# Fitting a helical minibinder to superoxide reductase

This site on bacterial superoxide reductase mixes nonpolar side chains with charged and hydroxyl groups, spread over strands and neighboring loops. A binder has to cover the greasy patches while compensating any polar groups that it strips of water.

Target sequence: MPDRRTFLKSSFAAAAAALMGTGSAEAADSSLLGSVVYTAEHPGKWTQKEGSHAPVITVEGNTVKVQTNHPMTEKHFVVRHTLVLADGVVQGSRTFNAGDPEAVSTYELPEGYTGVVIATSFCNLHDLWLTETRI

Starting binder, 73 residues: GSDDFFRVFDRMAEKIESTSNPREMAALMREFTRLAFRLVRKGRGNSREREAFERAFDKFEEAEVRLLRRLRS

The predicted pose of the binder on its target:
């Protein structure tokens, strides 16, 4: 029962599945995964693009680094990162130019923050990608 | 001209702000990115265009949060 929800909390798909059983808030719409928004676990029509589009989150102390391992060219680039915390709180964002050397951004967490950290990575050709971790 | 980009970005930001349909929201976000690509190809915009671009990205960010909330509840 609770173990299944806990088991899934380390990924975005797991977090969505863990919340689906609560019932009283707006229901999670998991049909959006792999059709509107994408993750490494749910690439949908973008299969085999996970490694270059799902952002990688690195946490060191109070600093979060978000990296999308993607080329940055005029025709095909990562447009924007956003870091989203619990309850939909946007901690920060970075809008890239196509000529930027890499799609990397860094953020400072609120002092003592624990909980969900979601990184988004929006590609101009391959849609919005999400990666989740917990601190 | 550059006024046309400014008006198009403003219109797009308004549409993104007003839509509640996630498929329409995603389509608007993709179209926004296509327009941003055209701005990059034309070179740097003036300060008015940059402000409109950044304001439109604020609405884009709000749309991202709305999508995330539907995924997580």
């Amino acid at each position: 029962m609770p173990d299944r929800r806990t088991f899934l909390k380390s990924s975005f798909a797991a977090a969505a599945a863990a919340l689906m059983g609560t019932g009283s808030a707006e229901a999670a719409d998991s049909s959006l995964l792999g059709s509107v928004v994408y993750t490494a676990e749910h690439p949908g029509k973008w299969t085999q693009k996970e490694g270059s589009h799902a952002p990688v989150i690195t946490v060191e102390g109070n600093t979060v680094k978000v990296q999308t391992n993607h080329p940055m060219t005029e025709k095909h680039f990562v447009v924007r990162h956003t870091l989203v915390l619990a309850d939909g709180v946007v901690q920060g964002s970075r809008t890239f130019n196509a000529g930027d050397p890499e799609a990397v951004s860094t953020y400072e967490l609120p002092e003592g923050y624990t909980g969900v950290v979601i990184a988004t990575s929006f590609c101009n050709l391959h849609d919005l990608w999400l990666t989740e971790t917990r601190i | 001209g550059s006024d046309d980009f400014f008006r198009v970005f403003d219109r797009m930001a308004e549409k993104i702000e007003s839509t509640s349909n996630p498929r329409e929201m995603a389509a608007l976000m993709r179209e926004f990115t296509r327009l941003a690509f055209r701005l990059v190809r034309k070179g740097r915009g003036n300060s008015r265009e940059r402000e409109a671009f950044e304001r439109a990205f604020d609405k884009f960010e709000e749309a991202e949060v709305r999508l995330l909330r539907r995924l997580r509840s």

All structures and binding changes here are a model's predictions, not measurements. Each mutant is made from, and compared with, the best design so far, called the incumbent. Substitutions are always in the binder.

## Helices 2 and 3 against the target

The first mutant combines T33→M in helix 2 with L68→I in helix 3, and is predicted to strengthen binding greatly. Threonine touches target V79, F122 and N124, whereas methionine keeps only F122. Isoleucine retains leucine's contacts with target V84 and I118 and adds L130, so its branching may suit this nonpolar patch. Binder R72 also gains a salt bridge to target E132, although it comes near the like-charged R134. Neither substitution can be credited alone, and both are carried forward.

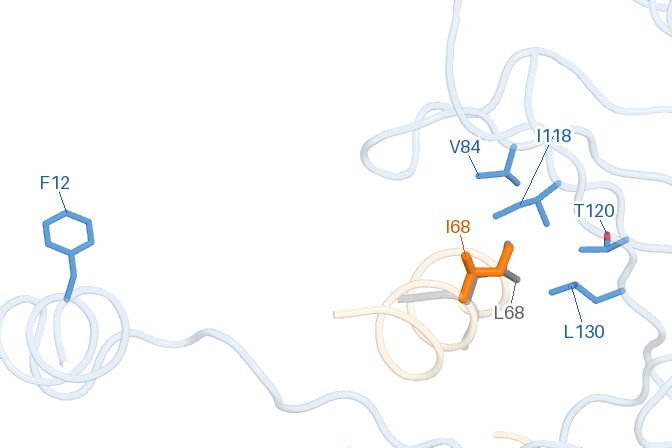
L68→I beside target V84, I118 and L130, with the old side chain gray, the new one orange and target residues blue. The close-ups each come from a single predicted structure, whose polar contacts are dashed; only those that persist from model to model count as bonds in the text.

With F37→H in helix 2, the modelled interaction gets much weaker. Phenylalanine lies against target F77 and N124. Histidine keeps F77 and hydrogen-bonds to the backbone of target E74, but loses N124. The new bond apparently cannot repay the loss of a larger, nonpolar ring, and F37 stays.

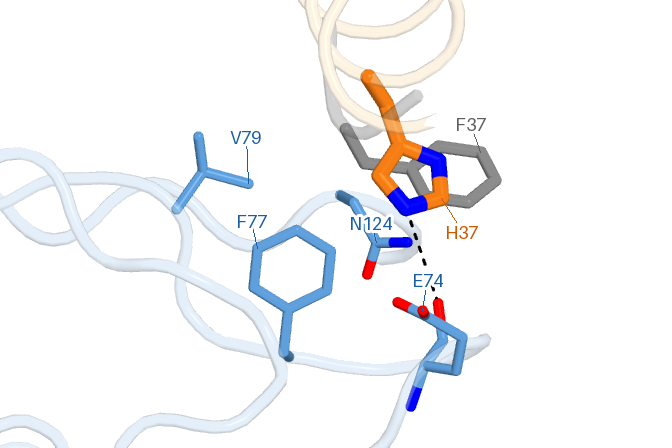
F37→H with target E74, F77, V79 and N124.

## The polar center of the strands

E61→M, in helix 3, is strongly disfavored by the calculation. Glutamate forms a salt bridge with target R80, hydrogen-bonds to S93 and touches T82 and V90. Methionine only grazes this area, the binder shifts, and binder E64 loses its hydrogen bond to target T120. Leaving the arginine without its countercharge is a likely cost.

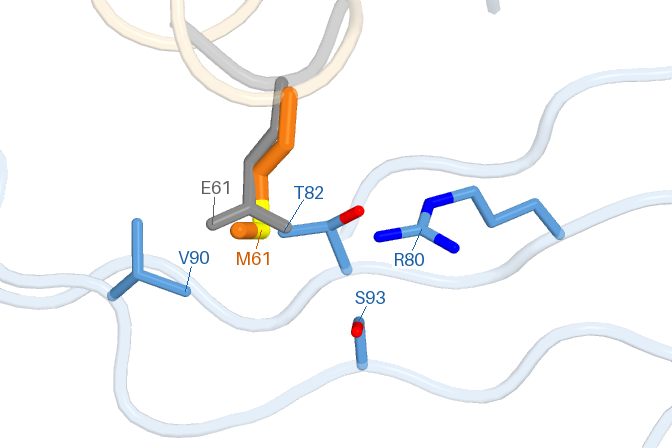
E61→M with target R80, T82, V90 and S93.

Pairing A26→V in helix 2 with E61→K is expected to hurt severely. The model cannot place this binder reliably, so its contacts are unknown. Lysine might repel target R80, and valine might crowd target V36, where alanine rests, but the effects cannot be separated. The incumbent stands.

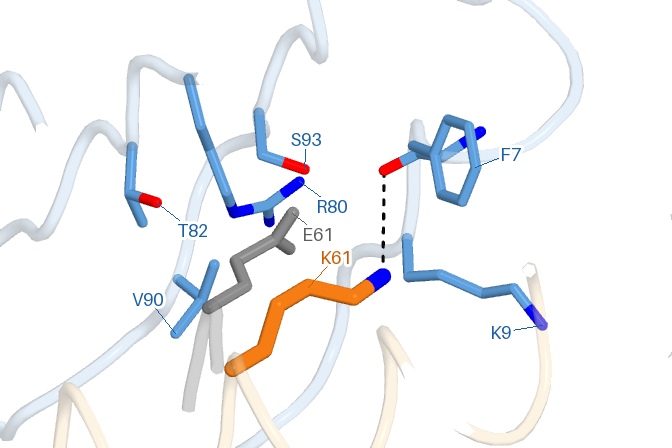
E61→K with target R80, T82, V90 and S93.

E61→D is favored by the calculation and joins the incumbent. Aspartate, one carbon shorter, keeps the salt bridge to target R80 and hydrogen-bonds to T82 in place of S93. Elsewhere, binder R41, F53 and E64 gain packing against target F77, T95 and T120, respectively. The shorter acid may let the helices settle more snugly while preserving the charge pair.

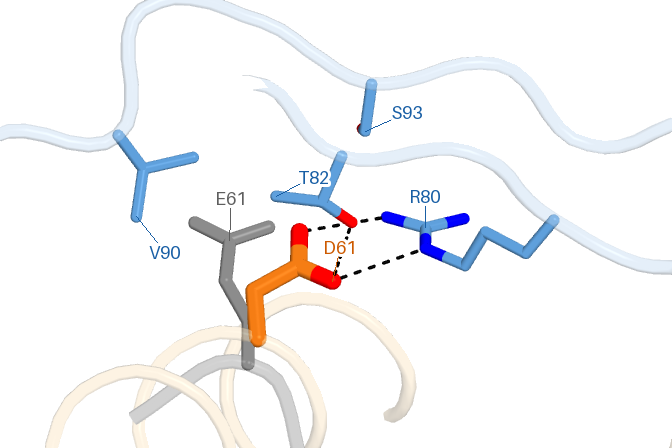
E61→D with target R80, T82, V90 and S93.

F60→M and E64→D, both in helix 3, are together predicted to weaken binding sharply. Methionine still meets target F122, as phenylalanine does. At position 64, glutamate hydrogen-bonds to target T82 and T120 and leans on L128, but aspartate scarcely reaches them. Shortening this acid probably leaves a gap, though losing the aromatic ring may also matter. Neither substitution is kept.

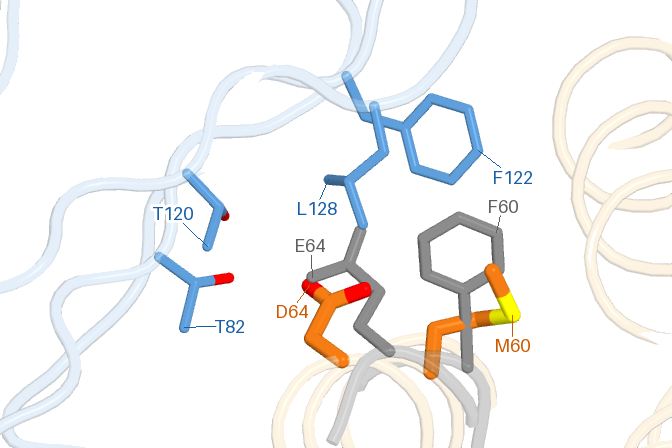
E64→D and F60→M with target T82, T120, F122 and L128.

## The nonpolar patches on either side

The modelled interaction gets far weaker with V65→Y and L71→E in helix 3. In the incumbent, V65 sits against target V84 and G88, and L71 against target L32 and L33. The mutant has no dependable bound arrangement. A bulky ring in a small space or a charge beside two leucines could each be responsible.

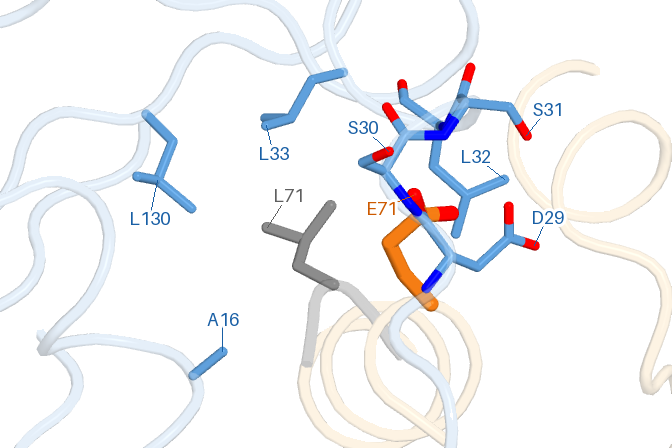
L71→E, overlaid on the incumbent's pose, with target D29, L32 and L33.

In helix 2, R23→A with F37→Q is expected to hurt. Alanine gives up arginine's hydrogen bonds to target S31 and S35. Glutamine stays against target F77 and N124 but lacks phenylalanine's contacts with E74 and K75, and the binder shifts. Both ends of the helix lose contacts, so either substitution may contribute, and both are dropped.

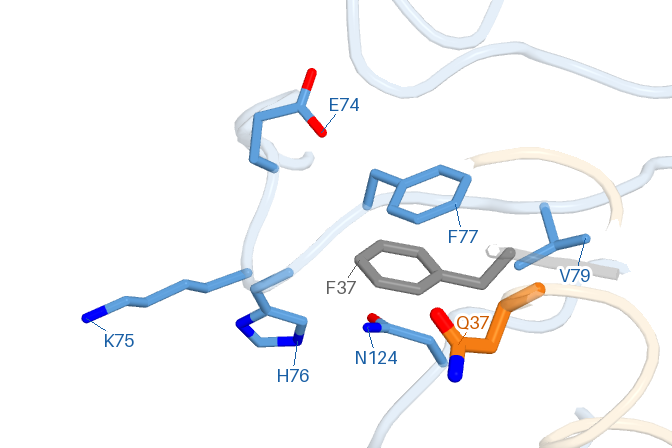
F37→Q with target E74, K75, F77 and N124.

The combination of D61→V and L71→Q is disfavored by the calculation. Valine forfeits the salt bridge to target R80 and the hydrogen bond to T82. Glutamine leaves target L32 and L33 for a hydrogen bond to the backbone of D29, and the binder sits in a different orientation. Each substitution plausibly mismatches its original surroundings, one too greasy and the other too polar.

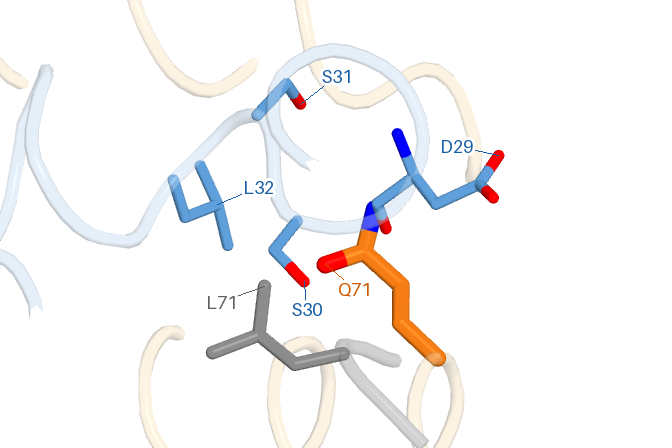
L71→Q with target D29, S30, S31 and L32, the incumbent overlaid on the mutant's pose.

L71→A alone is predicted to weaken binding. Alanine still touches target L32 and L33, but binder I68 loses contact with target V84. A methyl group buries less surface than a leucine side chain, which may explain why keeping the same neighbors is not enough. The incumbent is unchanged.

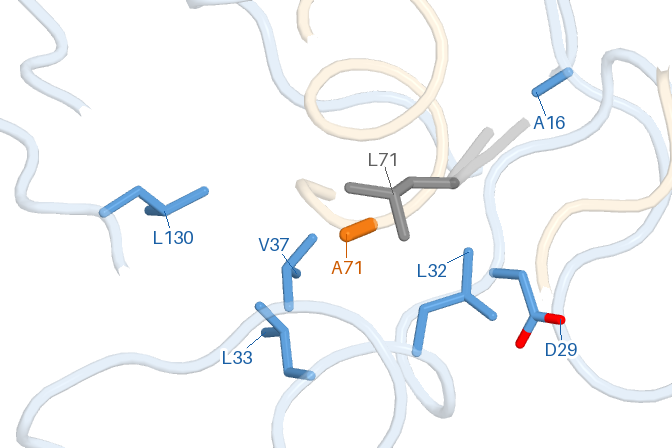
L71→A with target L32, L33, V37 and L130.

I68→Y is expected to hurt greatly and is discarded. Isoleucine nestles among target V84, I118 and L130, while the tyrosine mutant cannot be positioned with confidence. Since both leucine and isoleucine fit here, the larger ring and its hydroxyl are probably hard to accommodate.

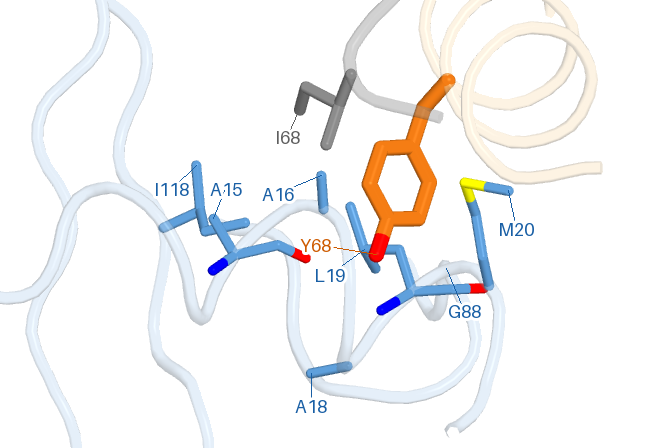
I68→Y, overlaid on the incumbent's pose, with target L19, M20, G88 and I118.

When F53→N accompanies L71→I in helix 3, the modelled interaction gets stronger. Asparagine gives up phenylalanine's contact with target T95 and finds no lasting partner. Isoleucine keeps target L32 and L33 and also reaches V37. That extra nonpolar packing is a plausible cause, but neither substitution is tested alone. Both enter the incumbent.

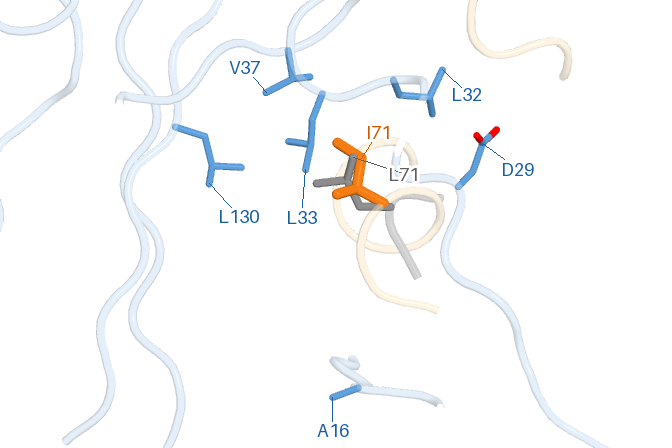
L71→I with target L32, L33, V37 and L130.

## The ends of helix 2 and the adjoining loops

P22→N, at the start of helix 2, is expected to help and is carried forward. Proline touches only target L32. Asparagine keeps that contact, lies against target D29 and hydrogen-bonds to the backbone of S30. Its own backbone also bonds to target D29, perhaps because replacing proline supplies an amide hydrogen. The binder shifts, bringing its M25 onto target L32 and its M29 onto target V36. These gains seem to outweigh the losses, which include the salt bridge from binder R30 to target D127.

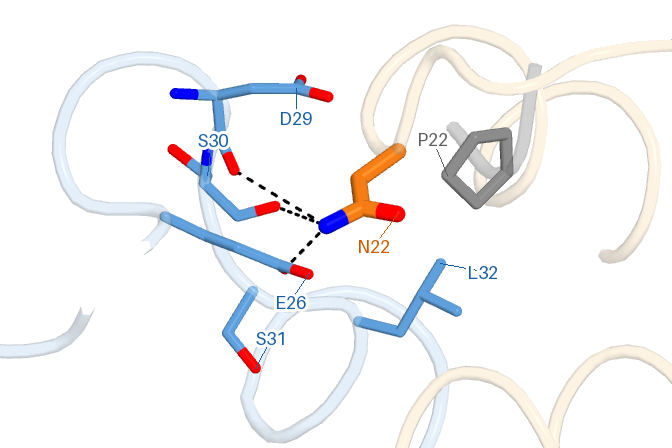
P22→N with target D29, S30 and L32.

In the preceding loop, N21→D leaves predicted binding about the same. Asparagine only brushes target D29, and aspartate makes no persistent contact, so there seems little to gain or lose. N21 stays.

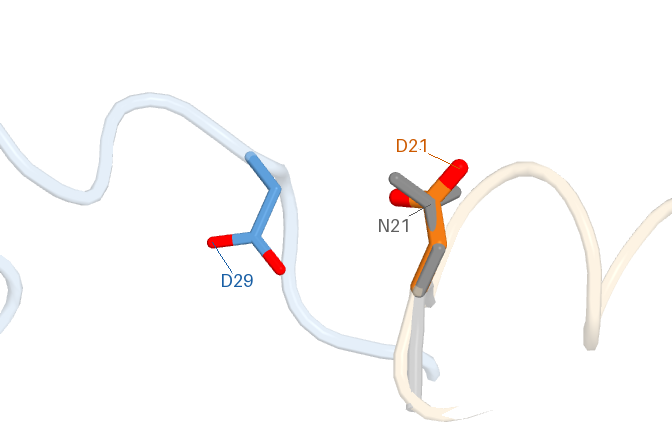
N21→D with target D29.

R41→A, toward the other end of helix 2, is neither favored nor disfavored by the calculation. Alanine loses arginine's contact with target F77, suggesting that this contact contributes little. The incumbent keeps R41.

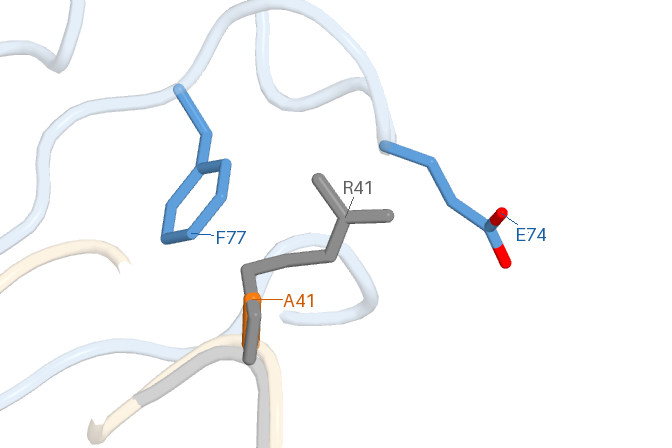
R41→A with target E74 and F77.

N46→S, in the loop between helices 2 and 3, makes no appreciable difference to the modelled interaction and is not retained. Neither side chain has a steady partner on the target.

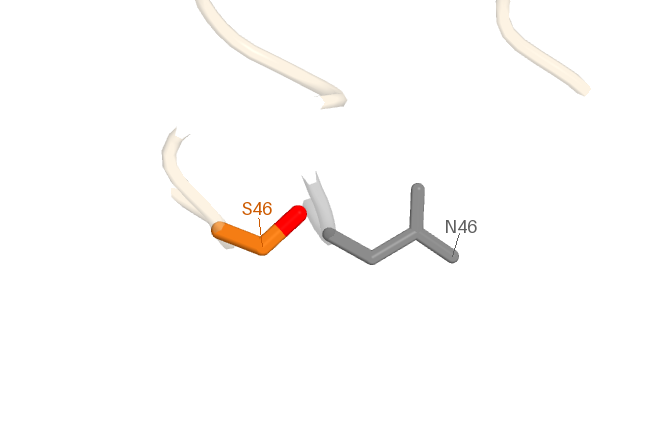
N46→S, with no target residue near enough to draw.

## The whole interface

The best design carries P22→N, T33→M, F53→N, E61→D, L68→I and L71→I. Its interface is confidently modelled, and the calculation favors it by a wide margin over the start.

Final sequence: GSDDFFRVFDRMAEKIESTSNNREMAALMREFMRLAFRLVRKGRGNSREREANERAFDKFDEAEVRLIRRIRS

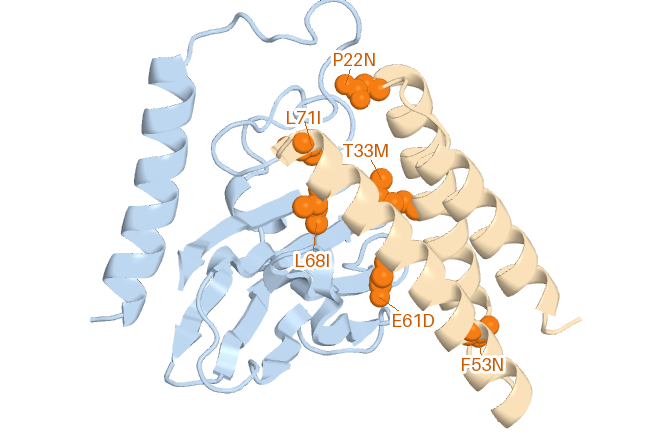
The final complex, with the target pale blue, the binder pale orange and side chains that differ from the start as orange spheres.

The predictions favor an acidic center flanked by nonpolar packing. Binder position 61 does best with an acid facing target R80, aspartate ahead of glutamate. At position 64, glutamate reaches target T82 and T120, although the case for its length rests on a mutant that also replaces binder F60.

Around this center, the predictions favor phenylalanine at 37 against target F77, and medium-sized aliphatic side chains at 68 and 71. In the best design, I68 meets target V84, I118 and L130, I71 meets target L32 and V37, and binder M33 and F60 cover target F122. At 22, asparagine is preferred to proline, probably for its hydrogen bonds to the target's loop.

The substitutions to avoid, by these predictions, are those that remove the negative charge at 61, make 37 polar, put tyrosine at 68 or shrink 71 to alanine. Polar residues at 71 also look unfavorable, though they appear only in double mutants. Positions 21, 41 and 46 seem indifferent to the substitutions tried.